User: A tryptophan sits among the strands of the site I am looking at, on a DUF6984 domain-containing protein from Alistipes. The binder is an antibody Fv.

Target: MLDEYKKNIRKPNPEELRLIKFLVQKASLNMSEGWERSLTVSCLNDGGMGSMKLYMSLPPKEIISTIFVSECSFKDSDGIDVLASLYLDQDHEICEVDIWKADFSPLIRISSDISL

Starting design: VH: EVQLVESGGGLVQPGGSLRLSCAASGFIFSKNFMNWVRQAPGKGLEWVGEITIEILSHTTHYAESVKGRFTISRDDSKNSLYLQMNSLKTEDTAVYYCARLRDLGYSDLYHGSYGNPWGQGTTVTVSS VL: DIVMTQTPLSLSVTPGQPASISCKSSQSLLVGFGFMRLNWVLQKPGQSPQRLIYEVSNRDSGVPDRFSGSGSGTDFTLKISRVEAEDVGVYYCMQDTGNTTFGQGTKLEIK

A model of the two together, with the target as the first chain:
Amino acid sequence: MLDEYKKNIRKPNPEELRLIKFLVQKASLNMSEGWERSLTVSCLNDGGMGSMKLYMSLPPKEIISTIFVSECSFKDSDGIDVLASLYLDQDHEICEVDIWKADFSPLIRISSDISL
Amino acid sequence: EVQLVESGGGLVQPGGSLRLSCAASGFIFSKNFMNWVRQAPGKGLEWVGEITIEILSHTTHYAESVKGRFTISRDDSKNSLYLQMNSLKTEDTAVYYCARLRDLGYSDLYHGSYGNPWGQGTTVTVSS
Amino acid sequence: DIVMTQTPLSLSVTPGQPASISCKSSQSLLVGFGFMRLNWVLQKPGQSPQRLIYEVSNRDSGVPDRFSGSGSGTDFTLKISRVEAEDVGVYYCMQDTGNTTFGQGTKLEIK
């Protein structure tokens, strides 16, 4: 049986970082200077749509509650609509980006043409 | 408490029209796809259609059996979902349910905060 | 649209005994790395439908652990380890990879 999701914590790739920065800026969050250098991510098991947990410090803390703070949309390379949503944890730190592709197929890439 | 309440059902003649409403509360209506599902007397569940959310342009999808005759709309400011039914046929006789069937993305929304609510249903009878 | 076929369509079970319901889809419900959009819904007599199981095997909140779901690809199963009187009703499999479709339903009765 294949492992359904990867628990490896890593630095975000350039496309992921661009998306996270966009959502952070859209939410008008007060981030410490250079916050990107502390950011790590891990992939969620969502069928390859690209949702991820975000960690501003390690080891990861327990998440008790979350709150939605911003969203955006783009089209994947196959023309299917994609919605991305940013969440904060109980301490008001970024903790999750959910990515939903309208047909639930794997995400091909995060577009540089992000709407709204 | 999450709640969906349908209204507008009644008796109508074949070829007639009827408009159903669904009032939603207890969840963020504007962030959720909404569905109509129907159940003919003594029969199983049949999906009627779905409407998406504003960021996806409120696109709609319909079962083939109702396409061209039924129109789904929503008013997010009133937390309300609508089904306009035209050119009604006797086979449209059913209990009509308003439901939230689909979660958006893999997120804390899967943490069970909204569940999978269905309304109590409203009865439409198409008979001459 | 994806056709969902349930068997049996009717089931009569002595309380305390197990029950098993099969659902087959006309095409694979796999949408990624083992991720499948298959759900189970129960309609108790005189009530509105309610979801029991989502994504093949995950129980909704408040659903007893005697309910379990399994399967892959096109073949799915709902099991009740010990049927109780409150389990009476009609069980539907449901998929939502595209337009939502339901199985025909399986009526569970107590002997």

How should I read the comparisons?

Model: The structures and binding effects here all come from prediction, not measurement. Each variant is compared with the reference, the best design so far. H: and L: mark the binder's heavy and light chains, and target residues have no prefix. Numbering is sequential along each chain.

User: Would you expect H:K31R to help this binder engage the target?

Model: Yes, it is predicted to help, and it becomes the reference. The starting design has no reliable placement on the target. With arginine in this CDR-H1 position, the binder settles: H:R31 lies against F68, forms a salt bridge with E71 and hydrogen-bonds to S85 and Y87. Lysine is also positive, so the advantage probably comes from arginine's flat guanidinium group, which can donate hydrogen bonds in several directions.

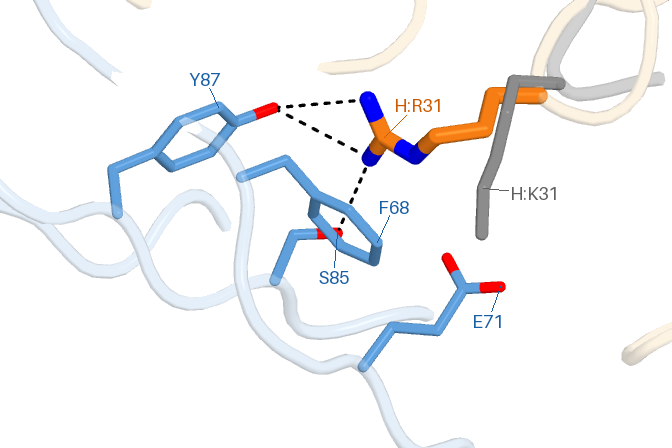
H:K31R beside F68, E71, S85 and Y87, with the old side chain gray, the new one orange and target residues blue. Only one of the repeated predictions is pictured each time, with dashes for its possible hydrogen bonds; the text counts only contacts that most of the models share.

User: Does the H:I55L variant retain, exceed or fall short of the reference's binding?

Model: It exceeds it by a large predicted margin and is carried forward. In CDR-H2, isoleucine touches E71, C72, S73 and L116. Leucine keeps E71, C72 and L116, adds L83 and makes a backbone hydrogen bond to S73. The side chains are equal in size, so moving the branch away from the backbone may let the loop fit better against the strand.

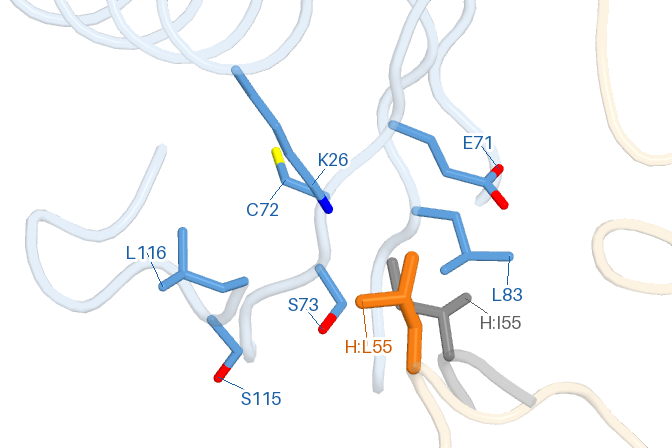
H:I55L with target residues E71, C72, S73, L83 and L116.

User: Would L:G32P make the binder better?

Model: Probably not; predicted binding is worse, so glycine stays. This CDR-L1 glycine only grazes G47, F104 and P106, whereas proline rests against F104, S105 and P106. The added contact does not explain the loss. Proline may restrict a backbone that needs glycine's freedom.

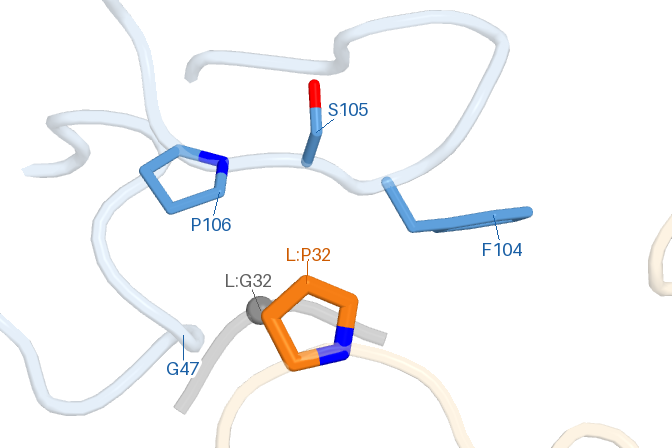
L:G32P near target residues G47, F104, S105 and P106.

User: Choose one label for H:R31E: beneficial, detrimental or neutral.

Model: Detrimental, and strongly so in the prediction. Arginine engages F68, E71 and Y87, but with glutamate the binder has no dependable pose. A likely cause is that a negative charge now faces E71, turning a salt bridge into repulsion. The reference keeps H:R31.

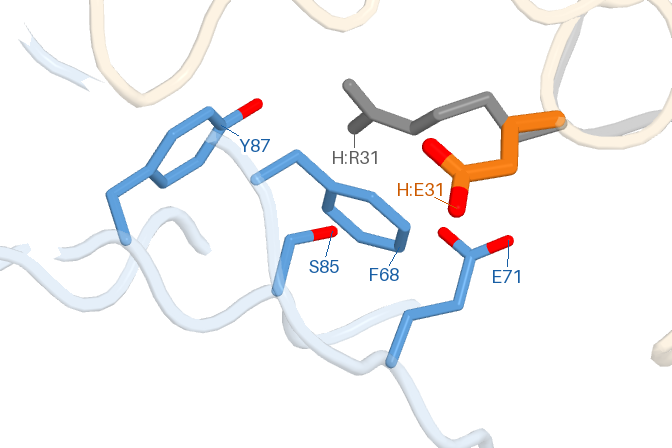
H:R31E laid onto the reference pose, near target residues F68, E71, S85 and Y87.

User: Is this a worse binder than the reference after H:L109A?

Model: No, it is predicted to bind better, and it becomes the reference. The CDR-H3 leucine makes no lasting contact, while alanine nestles against T66, Y87 and E96. Elsewhere, H:S107 gains contact with D98 and L:F33 loses contact with G48. The smaller side chain plausibly lets the loop approach the strands more closely.

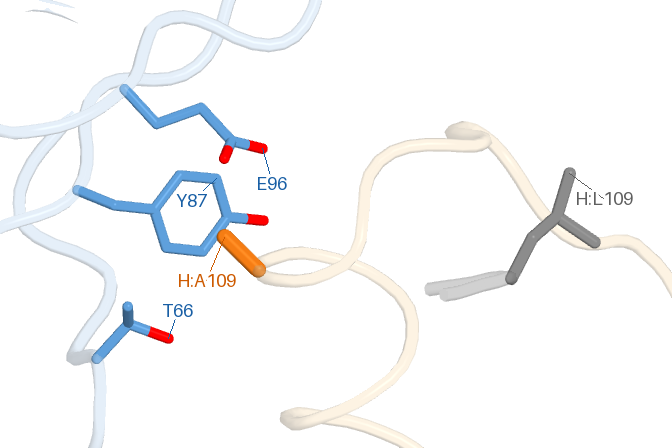
H:L109A near target residues T66, Y87 and E96, with the old binder laid onto the new pose.

User: Would you expect L:F33I to help engagement?

Model: No, predicted engagement seems unaffected, and the reference stands. Both side chains meet G47 and P106 from CDR-L1, which suggests that this nonpolar contact does not need an aromatic ring.

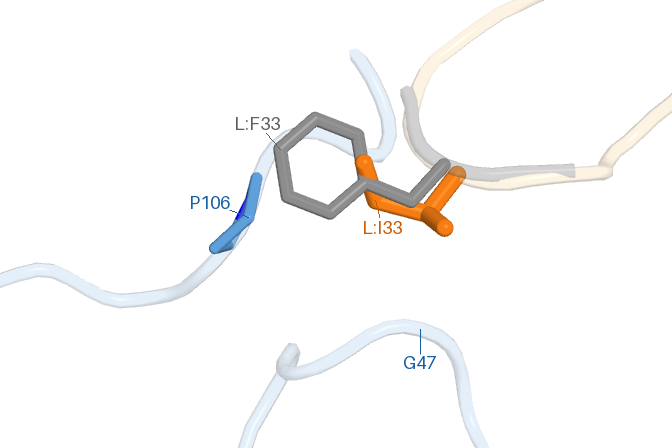
L:F33I with target residues G47 and P106.

User: Does a variant with H:L55I, H:Y106S, L:R37M and L:D60F retain, exceed or fall short of the reference's binding?

Model: It falls far short in the prediction, and none of these replacements is kept. H:I55 touches S73 and L83 but gives up E71, C72 and the backbone bond to S73. In CDR-H3, H:S106 trades tyrosine's contact with F104 for a backbone hydrogen bond to D98. L:M37 meets F104 as arginine does, and L:60 in CDR-L2 has no stable contact either way.

H:R31 also loses its hydrogen bonds to S85 and Y87, and H:F33 loses contact with the site's tryptophan, W100. Undoing the favorable H:L55 probably contributes, but the blame cannot be divided.

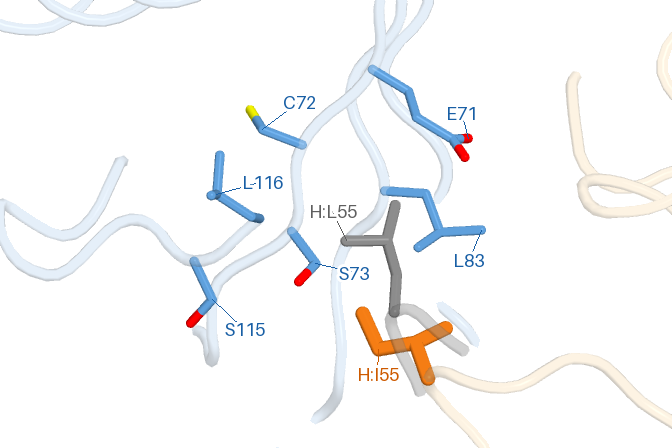
H:L55I with target residues E71, C72, S73 and L83.

User: Would H:L55P make the binder better?

Model: Probably not; modelled binding looks far worse, so leucine stays. Proline retains only L83, losing E71, C72 and the backbone bond to S73. Its ring lacks leucine's reach, removes the backbone NH and constrains the loop, any of which could spoil the fit.

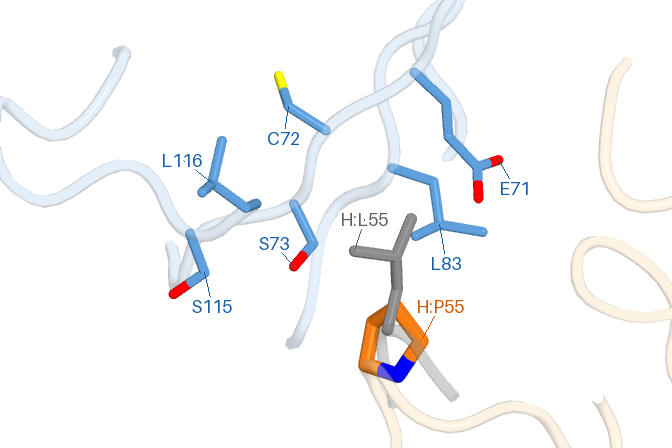
H:L55P with target residues E71, C72, S73 and L83.

User: Is H:L56Y beneficial, detrimental or neutral?

Model: Detrimental, with a large predicted loss, and the reference is unchanged. This CDR-H2 leucine lies against D81 and L83. The tyrosine variant cannot be placed with confidence, so there are no new contacts to interpret. Its longer, rigid side chain may simply not fit.

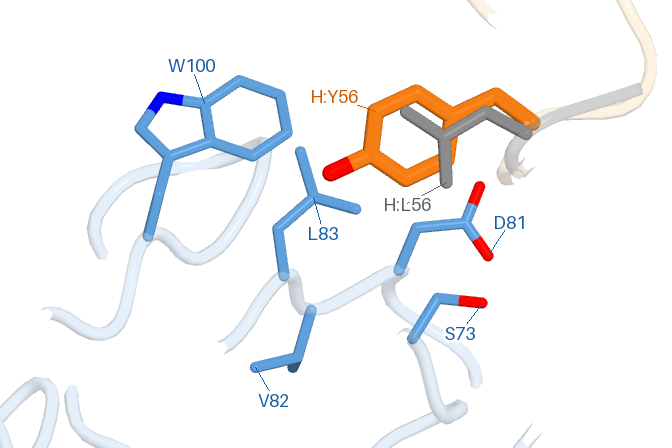
H:L56Y laid onto the reference pose, near target residues S73, D81, V82, L83 and W100.

User: Is the binder worse after H:L104I, H:Y106N, L:F33I and L:M36T together?

Model: No, it is expected to bind better, and all four enter the reference. In CDR-H3, H:I104 keeps leucine's contact with W100 and adds L83. H:N106 gives up F104 but touches M49, makes a backbone hydrogen bond to D98 and bonds to the backbone of I99. L:I33 still meets G47 and P106, while L:36 has no persistent contact before or after.

A short polar side chain may suit the exposed backbone there. The CDR-H3 pair is a plausible source of the gain, though neither replacement is tested alone.

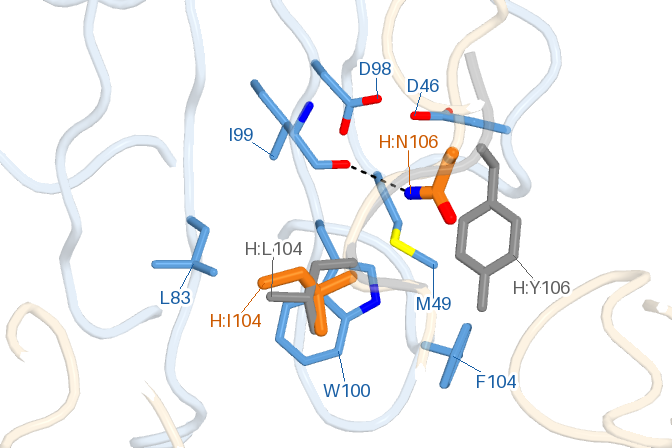
H:Y106N and H:L104I with target residues M49, L83, D98, I99, W100 and F104.

User: Would you expect H:N106Y, H:D108K, L:G32P and L:I33G together to help?

Model: No, they are predicted to hinder engagement, so the reference stands. H:Y106 keeps M49 and the D98 bond, loses the I99 bond, and reaches D46 and N45, bonding to the latter's backbone. H:D108 skims K53 and E96, whereas lysine finds no steady partner. L:P32 rests on S105, where glycine brushes D103 to S105. L:G33 exchanges packing against G47 and P106 for a bond between its backbone and that of F104.

Elsewhere, H:H111 gains a hydrogen bond to T66 and contact with Y87, but H:R31 loses its S85 bond and H:S107 its packing with E96 and D98. The new contacts apparently fail to compensate, though no single cause is isolated.

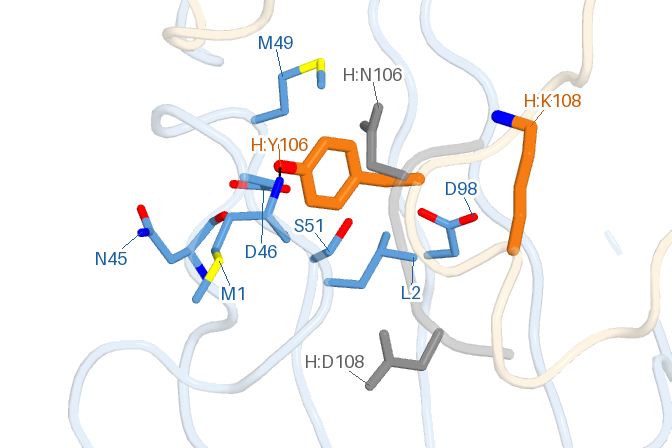
H:N106Y and H:D108K with target residues including N45, D46, M49 and D98.

User: Does a variant with H:L55F, H:N106T, H:D108R and L:G32K retain, exceed or fall short of the reference's binding?

Model: It falls far short in predicted binding and is set aside. In the reference, H:L55 and H:N106 both pack and hydrogen-bond, while H:D108 and L:G32 make only glancing contact. The variant has no trustworthy pose to compare. Crowding by phenylalanine at H:55 is one possibility, but any of the four could contribute.

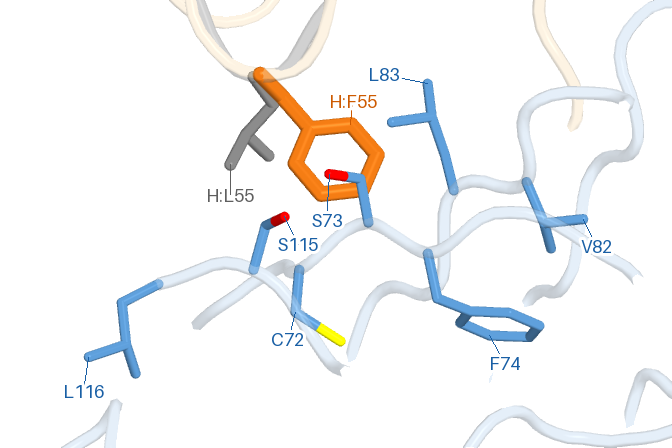
H:L55F laid onto the reference pose, near target residues C72, S73, F74, V82 and L83.

User: Would L:G32W make the binder better?

Model: Probably not; it looks worse in the prediction, and glycine remains. Tryptophan covers F104, S105 and P106, a loop that glycine hardly reaches, but neighboring L:I33 loses G47 and P106. As with proline, more contact here brings no benefit, perhaps because either replacement disturbs the shape of CDR-L1.

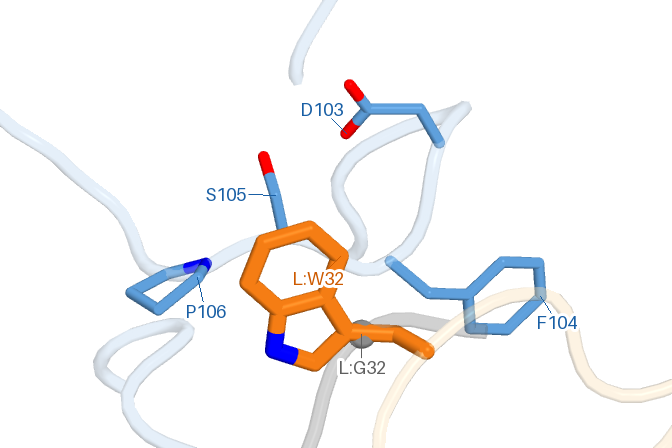
L:G32W with target residues D103, F104, S105 and P106.

User: Choose a label for H:L55W: beneficial, detrimental or neutral.

Model: Detrimental, by a large computed margin, so leucine is kept. Leucine fits against E71, C72 and L83 with its backbone bonded to S73, while tryptophan leaves the binder without a convincing placement. The indole is probably too bulky for a spot that appears selective for both size and shape.

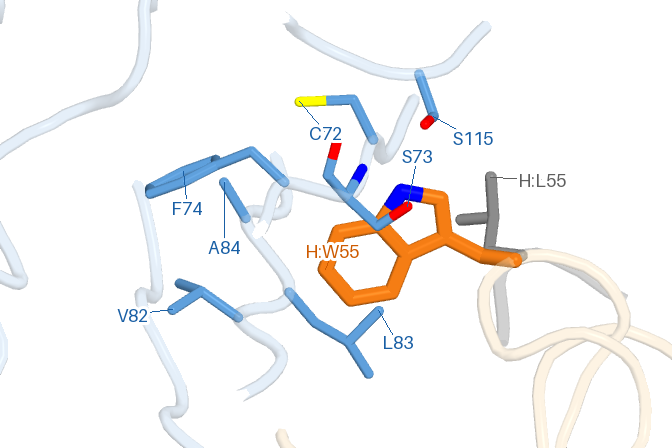
H:L55W laid onto the reference pose, near target residues C72, S73, F74, V82, L83 and A84.

User: Which design is best overall, and what does this target want?

Model: The best carries H:K31R, H:I55L, H:L104I, H:Y106N, H:L109A, L:F33I and L:M36T. It is predicted to bind far better than the start, with a confidently modelled interface.

Final design: VH: EVQLVESGGGLVQPGGSLRLSCAASGFIFSRNFMNWVRQAPGKGLEWVGEITIELLSHTTHYAESVKGRFTISRDDSKNSLYLQMNSLKTEDTAVYYCARLRDIGNSDAYHGSYGNPWGQGTTVTVSS VL: DIVMTQTPLSLSVTPGQPASISCKSSQSLLVGIGFTRLNWVLQKPGQSPQRLIYEVSNRDSGVPDRFSGSGSGTDFTLKISRVEAEDVGVYYCMQDTGNTTFGQGTKLEIK

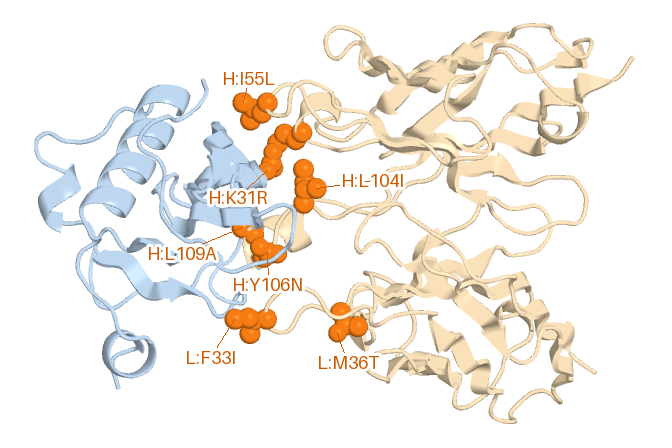
The final complex, with the target pale blue, the binder pale orange and side chains that differ from the start as orange spheres.

The predictions favor arginine at H:31, facing F68, E71, S85 and Y87, and leucine at H:55, beside E71 to S73. H:I53, H:L55, H:L56 and H:I104 form an aliphatic cluster around L83, while H:F33 and H:I104 meet W100. Near E96, D98 and I99, they favor compact CDR-H3 residues: alanine at H:109 and hydrogen-bonding H:N106 and H:S107, although only the alanine is tested alone. On the target's loops, L:V31, L:F35 and L:R37 surround F104, and either isoleucine or phenylalanine at L:33 serves G47 and P106.

They disfavor glutamate at H:31, isoleucine, proline or a large aromatic at H:55, tyrosine at H:56, leucine at H:109, and proline or tryptophan in place of L:G32.